Side-chain swaps in a nanobody against a Lactobacillaceae phage protein

The target was a phage protein from Lactobacillaceae: MNNETATAMLNDETERVAIKDALRESALGYGDKLETPAAIDVIRDHENNLMDVYAQRQGDNYRVGFKTSTGYNWLTTVGRSELTKEASHEN

The starting nanobody, numbered sequentially along its chain, was: EVQLVESGGGLVQPGGSLRLSCVGSGRRFRFMYVGWYRQAPGQEPEFLARINQFGDAEYADSVKGRFTISRDLAKSTVYLQMDYLKPEDTAVYYCNADWPYRGEEAWGQGTQVTVSS

This is the structural model for those sequences.
């Protein structure tokens, strides 16, 4: 699976919401959650294979990707500002 | 589909302890909020405790200090340690798993806890 396809999977509207929710949960309480990479979700690829979604905190950002045989393929980023307050919309 | 199996209920004397287990099936279980509720006859279900995927727990005031929730990701299991049990803790105890953003929720069938002399 190429990076364009993998990035599109992580940018799917439903998956992006789930990623942000999991990252908000990592901010509850105290401690260094996600300092090392950990799985935060599981999705299906276009061939119906299950793939764990990994995240790791990097300063004010979280990098998100998939595990590979040699490490991780980091494909997208979520900033902490995206987690603390929604954009200035009101319903 | 996530399925939940509770165990560990039984008869215990006041002041005693029990450890309930909730074994979850499926790869999605580890990412869900998992909690415990109880229901006595004629009552609405009462929230007791829940734990998120990162191990952060929250408790109802009625059980804080006596009950402890924990999880073992390797065993796909969530535990409720119940200490200093009282007759008023008598109820059916239910495990719940919830993933609001995906609309997925599961309940166990319940395990009876009876605290009596």
């Amino acid at each position: 699976m190429n990076n364009e396809t993998a990035t599109a999977m992580l940018n799917d509207e439903t998956e992006r919401v789930a990623i942000k929710d999991a990252l908000r949960e990592s901010a509850l309480g105290y401690g260094d959650k996600l300092e090392t990479p950990a799985a935060i979700d599981v999705i299906r690829d276009h061939e119906n294979n299950l793939m764990d979604v990994y995240a790791q905190r990097q300063g004010d950002n979280y990098r998100v990707g998939f595990k590979t045989s040699t490490g991780y393929n980091w494909l997208t980023t979520v900033g902490r500002s995206e987690l603390t307050k929604e954009a200035s919309h009101e319903n | 589909e996530v399925q939940l199996v509770e165990s560990g209920g039984g008869l215990v004397q006041p002041g005693g302890s029990l450890r309930l287990s909730c074994v979850g099936s499926g790869r999605r279980f580890r990412f869900m909020y998992v909690g415990w509720y109880r229901q006595a006859p004629g009552q609405e279900p009462e929230f007791l405790a829940r734990i998120n995927q990162f191990g952060d727990a929250e408790y109802a005031d009625s059980v804080k200090g006596r009950f402890t929730i924990s999880r073992d990701l390797a065993k796909s299991t969530v535990y409720l340690q119940m200490d200093y049990l009282k007759p008023e803790d008598t109820a059916v105890y239910y495990c719940n798993a919830d993933w609001p953003y995906r609309g997925e929720e599961a309940w166990g069938q319940g395990t009876q806890v009876t605290v009596s002399s």

All structures and outcomes here were predicted by computer, and none was tested experimentally.

The first variant had valine in place of the nanobody's Arg28, in CDR1, and lysine in place of Tyr101, in CDR3. It came out behind in the prediction, so the starting design remained the reference. Arg28 had only grazed target Val42, whereas Tyr101 had rested against target Val17 and Asp21. The variant could not be placed reliably, leaving its new contacts unknown.

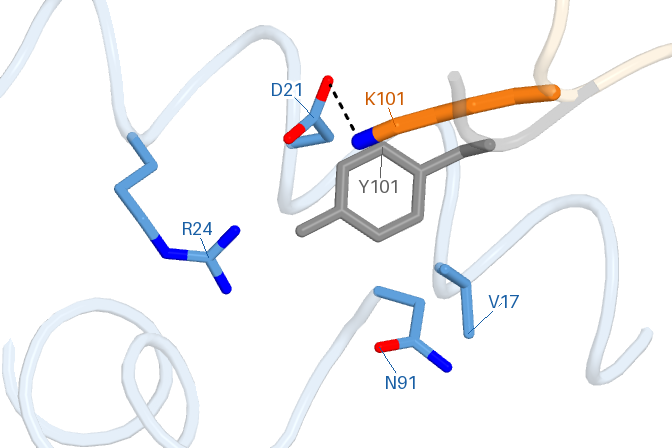
Lysine in place of Tyr101 near target Val17 and Asp21, with the old side chain gray, the new one orange and target residues blue. Throughout, dashed lines are the polar contacts of just the one model drawn; the description keeps to bonds found in a majority of the models.

Leucine in place of Arg28 and lysine in place of Tyr33, both in CDR1, put the next variant ahead, and it became the reference. Leu28 still only brushed target Val42. Tyr33 had hydrogen-bonded to target Glu25, a helix residue; Lys33 lay against it and formed a salt bridge, plausibly a better match for its negative charge. Elsewhere, the nanobody's Gln53 gained packing and a backbone hydrogen bond with target Ile40, and its Trp99 met target Val42.

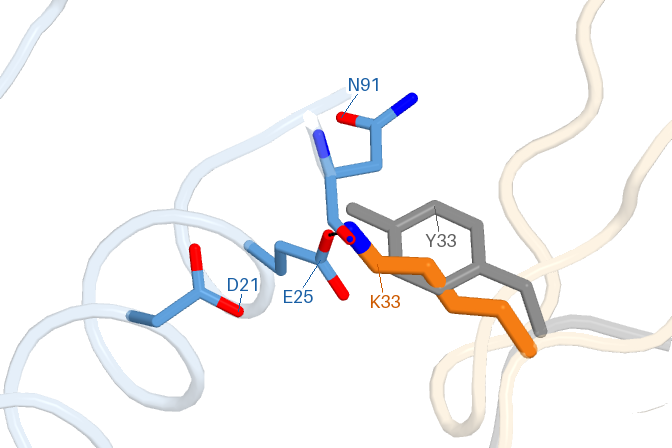
Lysine in place of Tyr33, with target Asp21 and Glu25.

With serine in place of both Leu28 and the CDR2 residue Asp56, the prediction was about level, and the reference stood. Ser28 made no lasting contact. Ser56 still touched Leu28 in a target loop but gave up the salt bridge to target Lys33, while the nanobody's Asn52 gained a hydrogen bond to the backbone of target Glu25. That salt bridge appeared dispensable.

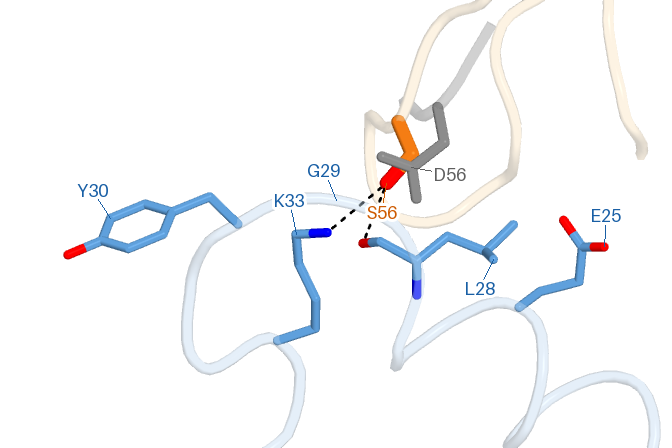
Serine in place of Asp56, with target Glu25, Leu28 and Lys33.

Serine in place of Arg27 in CDR1 and glutamine in place of Arg50 in CDR2 made little difference and were not kept. Arg27 had leaned on target Leu50 and paired with target Asp52, whereas the short serine scarcely reached that leucine. Neither residue at nanobody position 50 held a contact, and Trp99 lost its packing against target Asp41. The contacts did not explain why these losses cost so little.

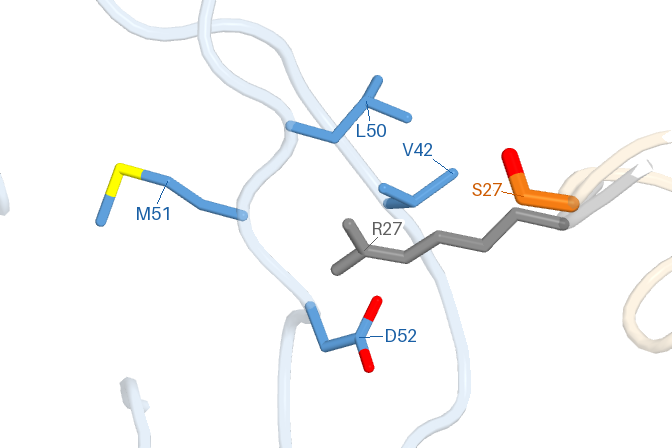
Serine in place of Arg27, with target Leu50 and Asp52.

A variant with serine in place of Asp56 and leucine in place of Tyr101 came out far ahead and became the reference. Ser56 traded the salt bridge for a hydrogen bond to the backbone of target Leu28, and Asn52 again reached the backbone of target Glu25. Leu101 kept tyrosine's packing on target Val17 and Asp21 but shed its contacts with target His89. Since Ser56 had appeared earlier without a gain, the smaller residue at 101 was the likelier cause, though neither swap was tested alone.

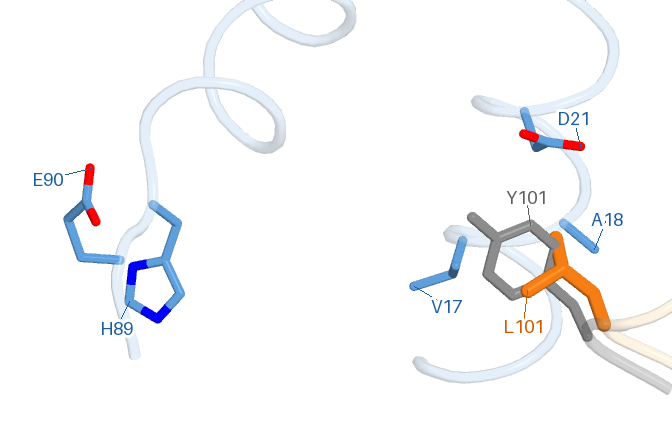
Leucine in place of Tyr101, with target Val17, Asp21 and His89.

Glutamate in place of Arg30 in CDR1 and tyrosine in place of Gln53 in CDR2 left the design far behind, with no dependable placement. Arg30 had only skimmed target Ala39, but Gln53 had lain against target Ile40 and bonded to its backbone. A bulky ring may have been unable to reproduce that fit on the strand.

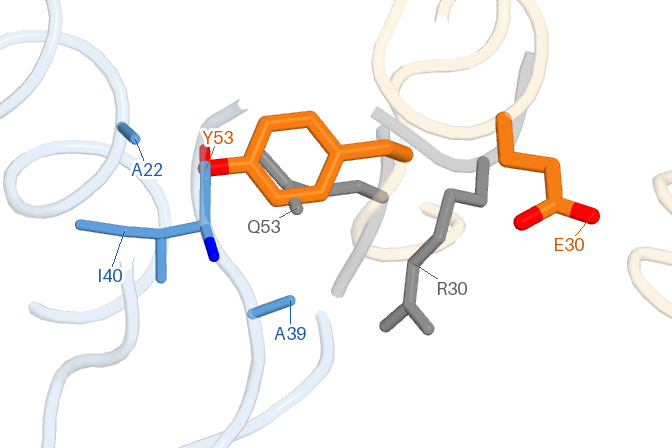
Tyrosine in place of Gln53 and glutamate in place of Arg30, with target Ala39 and Ile40.

Next came tyrosine in place of Arg27 and arginine in place of Phe54 in CDR2. This variant fell far behind, and its position on the target was uncertain. Besides altering the contact with target Leu50 and Asp52, it removed a ring nestled among target Ala22, Glu25, Ser26, Leu34 and Ile40. That partly nonpolar patch probably suited phenylalanine better than a charged chain.

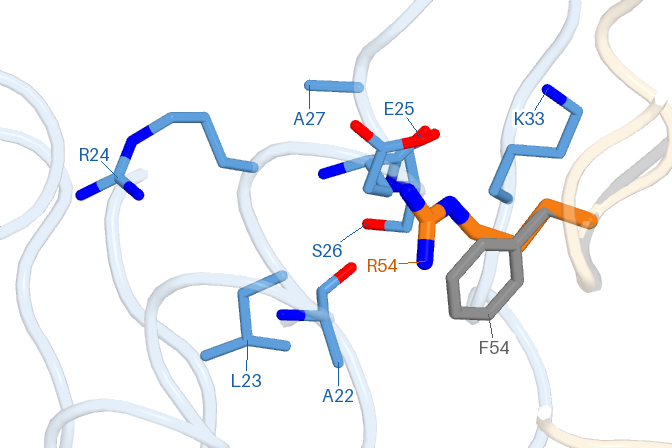
Arginine in place of Phe54, overlaid on the earlier design's pose, with target Ala22, Glu25 and Ser26.

With asparagine in place of Phe31 in CDR1 and lysine in place of Asn52 in CDR2, the design came out far behind in the prediction. No trustworthy complex emerged. Phe31 had covered the target strand from Ala39 to Val42, and Asn52 had bonded to both the side chain and backbone of target Glu25. Asparagine offered less packing surface, and lysine was perhaps too long to make both bonds.

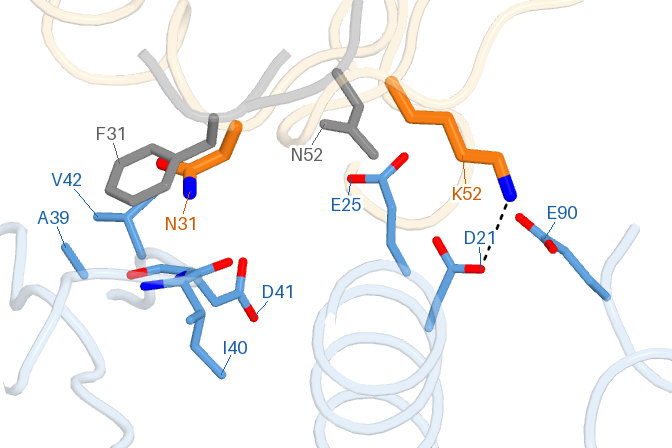
Asparagine in place of Phe31 and lysine in place of Asn52, with target Glu25 and Ala39 to Val42.

Tryptophan in place of Phe54, with tyrosine in place of Arg102 in CDR3, trailed by a wide margin and gave no reliable arrangement. Arg102 had formed salt bridges with target Glu15 and Asp41 and bonded to the backbone of target Val42. Neutral tyrosine could not pair those charges, and tryptophan may have crowded the space that phenylalanine had filled.

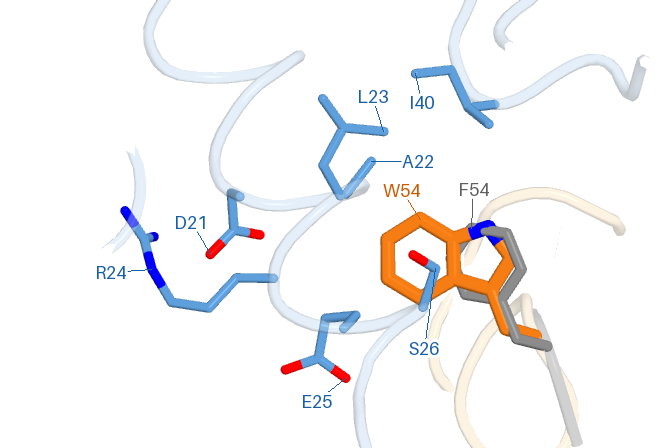
Tryptophan in place of Phe54, overlaid on the earlier design's pose, with target Ala22, Glu25 and Ile40.

Threonine in place of Ser56 and serine in place of Leu101 finished about even with the reference, which was retained. Thr56 kept serine's contacts and added a hydrogen bond to target Lys33, while Arg27 gained one to the backbone of target Leu50. Ser101 touched target Ala18 instead of Val17 and Asp21. Either leucine's packing was not essential, or the new bonds offset its loss.

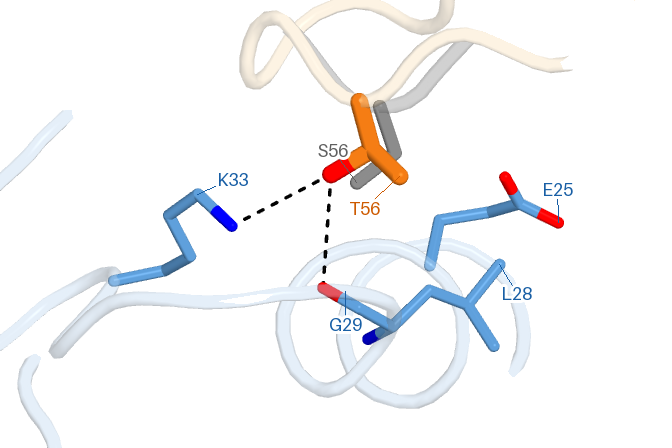
Threonine in place of Ser56, with target Leu28 and Lys33.

Putting tyrosine in place of the nanobody's Lys33 and aspartate in place of Leu101 sent the design far behind, without a clear binding geometry. The first swap removed the salt bridge to target Glu25. The second put a negative charge where leucine had met target Val17 and Asp21. Both plausibly worsened the match to this acidic helix.

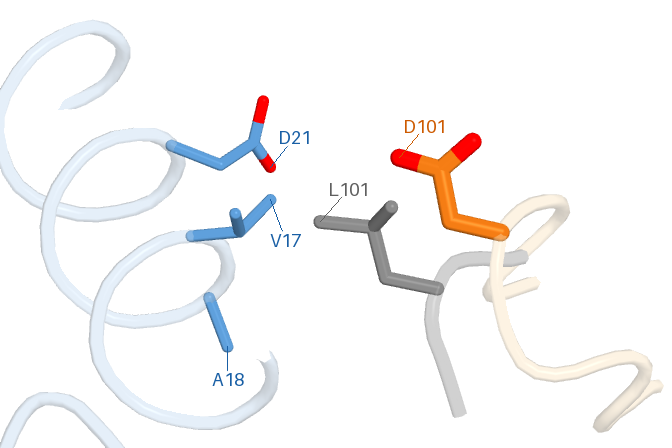
Aspartate in place of Leu101, overlaid on the earlier design's pose, with target Val17, Ala18 and Asp21.

Another variant carried aspartate in place of Ser56 and arginine in place of Leu101, and it came out far behind. Asp56 formed a salt bridge with target Lys33, and Arg101 formed one with target Asp21 while touching target Val17 and Ala18. However, the backbone bonds to target Leu28 and Glu25 disappeared, as did the nanobody's packing on those residues from positions 56 and 33. The added charge pairs apparently could not replace that close fit.

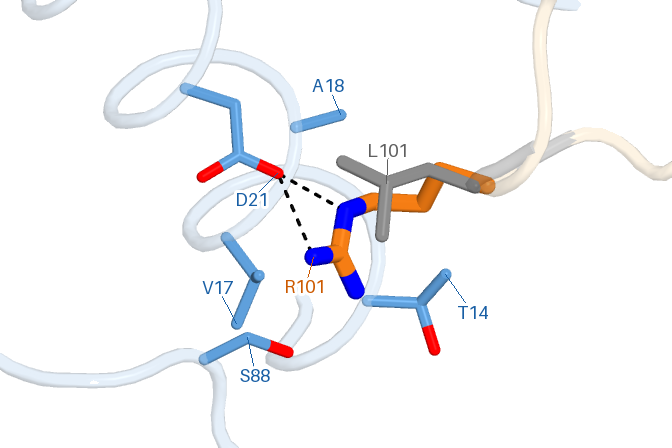
Arginine in place of Leu101, with target Val17, Ala18 and Asp21.

Tyrosine in place of Phe31 and valine in place of the nanobody's Lys33 also landed far behind. Tyr31 preserved the strand packing and added a hydrogen bond to target Asp52, and the nanobody's Glu1 paired with target Arg44. But the short, uncharged Val33 lost hold of target Glu25, and Leu101 left target Val17, making the valine the more likely source of harm.

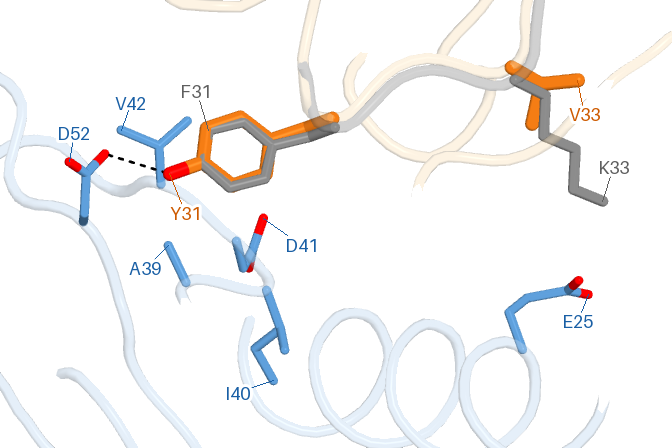
Tyrosine in place of Phe31 and valine in place of nanobody Lys33, with target Glu25, Ala39 to Val42 and Asp52.

With alanine in place of Arg27 and asparagine in place of Arg102, the design dropped far behind and could not be positioned with confidence. The swaps removed the charges that had paired with target Asp52, Glu15 and Asp41. Because a small residue at 27 had been tolerated earlier, losing Arg102 probably mattered more.

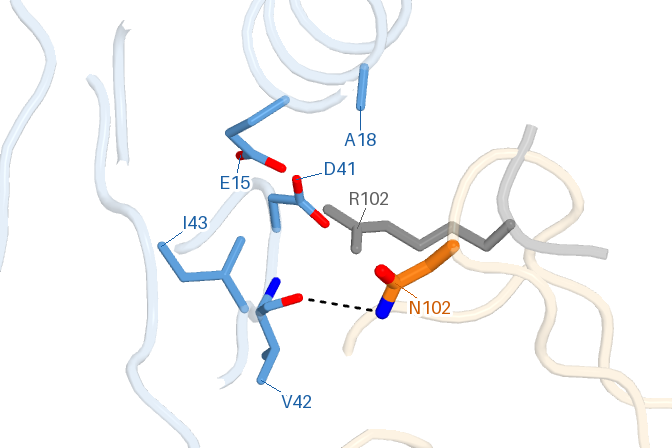
Asparagine in place of Arg102, with target Glu15, Asp41 and Val42.

Asparagine in place of Gln53 and tyrosine in place of Leu101 came out far behind in the prediction, with the complex unresolved. Asparagine, one carbon shorter than glutamine, may have failed to reach the backbone of target Ile40. Tyrosine also restored a larger side chain where leucine had met target Val17 and Asp21, so the effects could not be separated.

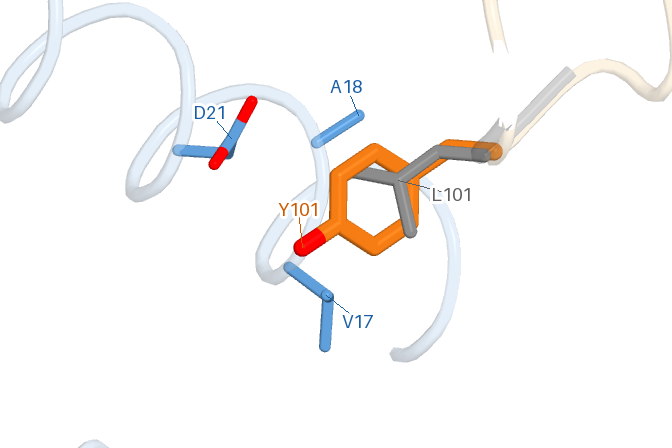
Tyrosine in place of Leu101, with target Val17, Ala18 and Asp21.

Tyrosine in place of Arg27 and threonine in place of Ser56 moved the design ahead, making it the new reference. Tyr27 spread across target Val42, Leu50 and Asp52 and hydrogen-bonded to that aspartate, while the nanobody's Arg30 took over the salt bridge. Thr56 again added a bond to target Lys33. Broader packing with the charge pair preserved may have helped, although either swap could have contributed.

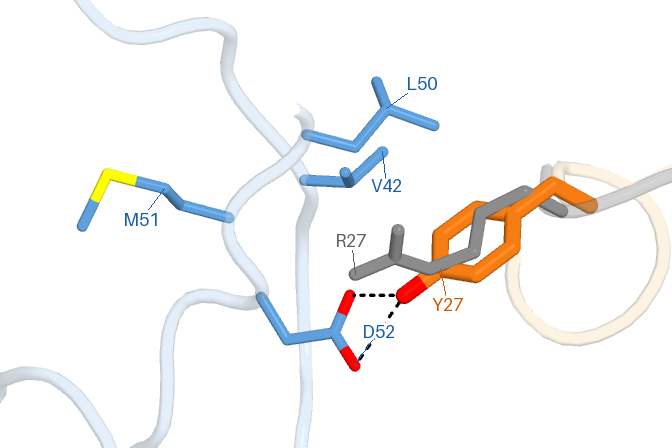
Tyrosine in place of Arg27, with target Val42, Leu50 and Asp52.

A variant with tyrosine in place of both Arg30 and Gln53 finished far behind. Tyr30 lost the salt bridge to target Asp52 and found no stable partner. Tyr53 gave up the packing and backbone bond at target Ile40 and merely grazed target Ala39. A new contact between Phe54 and target Leu34 evidently did not compensate.

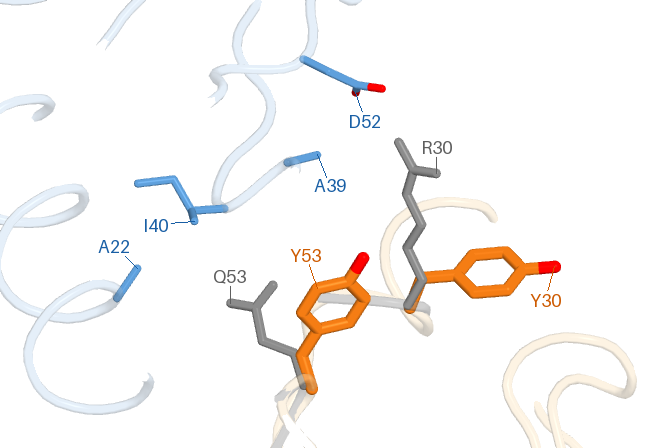
Tyrosine in place of both Gln53 and Arg30, with target Ala39, Ile40 and Asp52.

Asparagine in place of Arg30 and tyrosine in place of Phe54 came out behind. Asn30 no longer engaged target Asp52. Tyr54 kept the ring's packing and bonded to the backbone of target Ala22, but the hydrogen bonds from Gln53 to target Ile40 and from Thr56 to target Lys33 were lost. Accommodating the hydroxyl may have shifted CDR2.

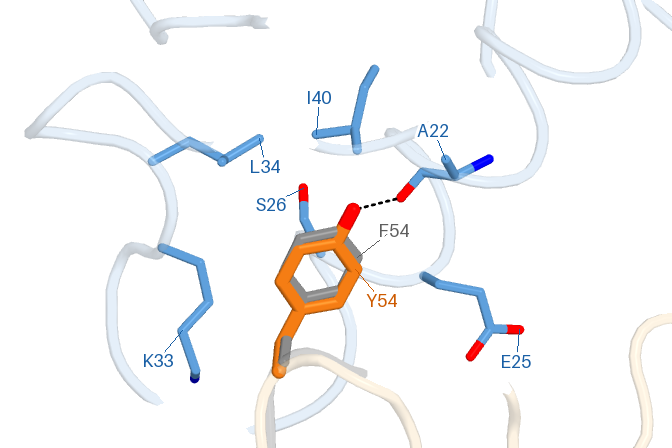
Tyrosine in place of Phe54, with target Ala22, Lys33 and Ile40.

With aspartate in place of Asn52 and valine in place of Thr56, the variant fell far behind and had no credible placement. Aspartate lacked the amide that had donated hydrogen bonds to target Glu25 and might have repelled it. Valine resembled threonine in shape but had no hydroxyl for target Lys33 or the backbone of target Leu28.

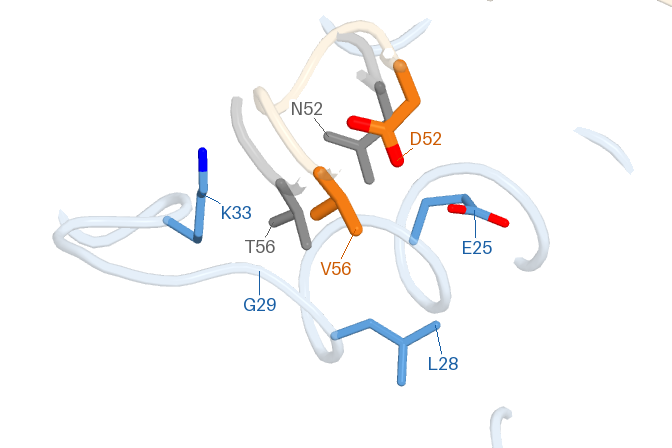
Valine in place of Thr56 and aspartate in place of Asn52, with target Glu25, Leu28 and Lys33.

The best design carried Tyr27, Leu28, Lys33, Thr56 and Leu101. It came out far ahead of the start in the prediction, with a confidently modelled interface, and its sequence was: EVQLVESGGGLVQPGGSLRLSCVGSGYLFRFMKVGWYRQAPGQEPEFLARINQFGTAEYADSVKGRFTISRDLAKSTVYLQMDYLKPEDTAVYYCNADWPLRGEEAWGQGTQVTVSS

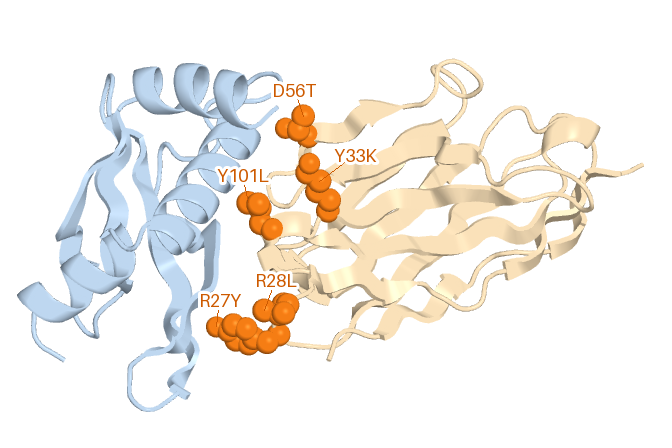
The whole final complex, with the target pale blue, the nanobody pale orange and side chains that differ from the start as orange spheres.

Along the target's strands, the predictions favored aromatic rings at nanobody positions 27 and 31, glutamine at 53 for the backbone of target Ile40, and arginines at 30 and 102 for target Asp52 and Asp41. Trp99, never varied, also packed on target Asp41. At the helix, they favored surrounding target Glu25 with the nanobody's positive Lys33, hydrogen-bonding Asn52 and nonpolar Phe54, along with a modest, uncharged residue such as leucine at 101. The target loop was best met by a small hydroxyl-bearing residue at 56.

Because swaps came in pairs, the warnings for single positions remained inferences. The predictions disfavored variants with a charge at 101, a larger or charged residue at 54, or a replacement for the nanobody's Lys33, Asn52, Gln53 or Arg102. They also favored preserving the established hydrogen bonds to the target's backbone over adding salt bridges at their expense.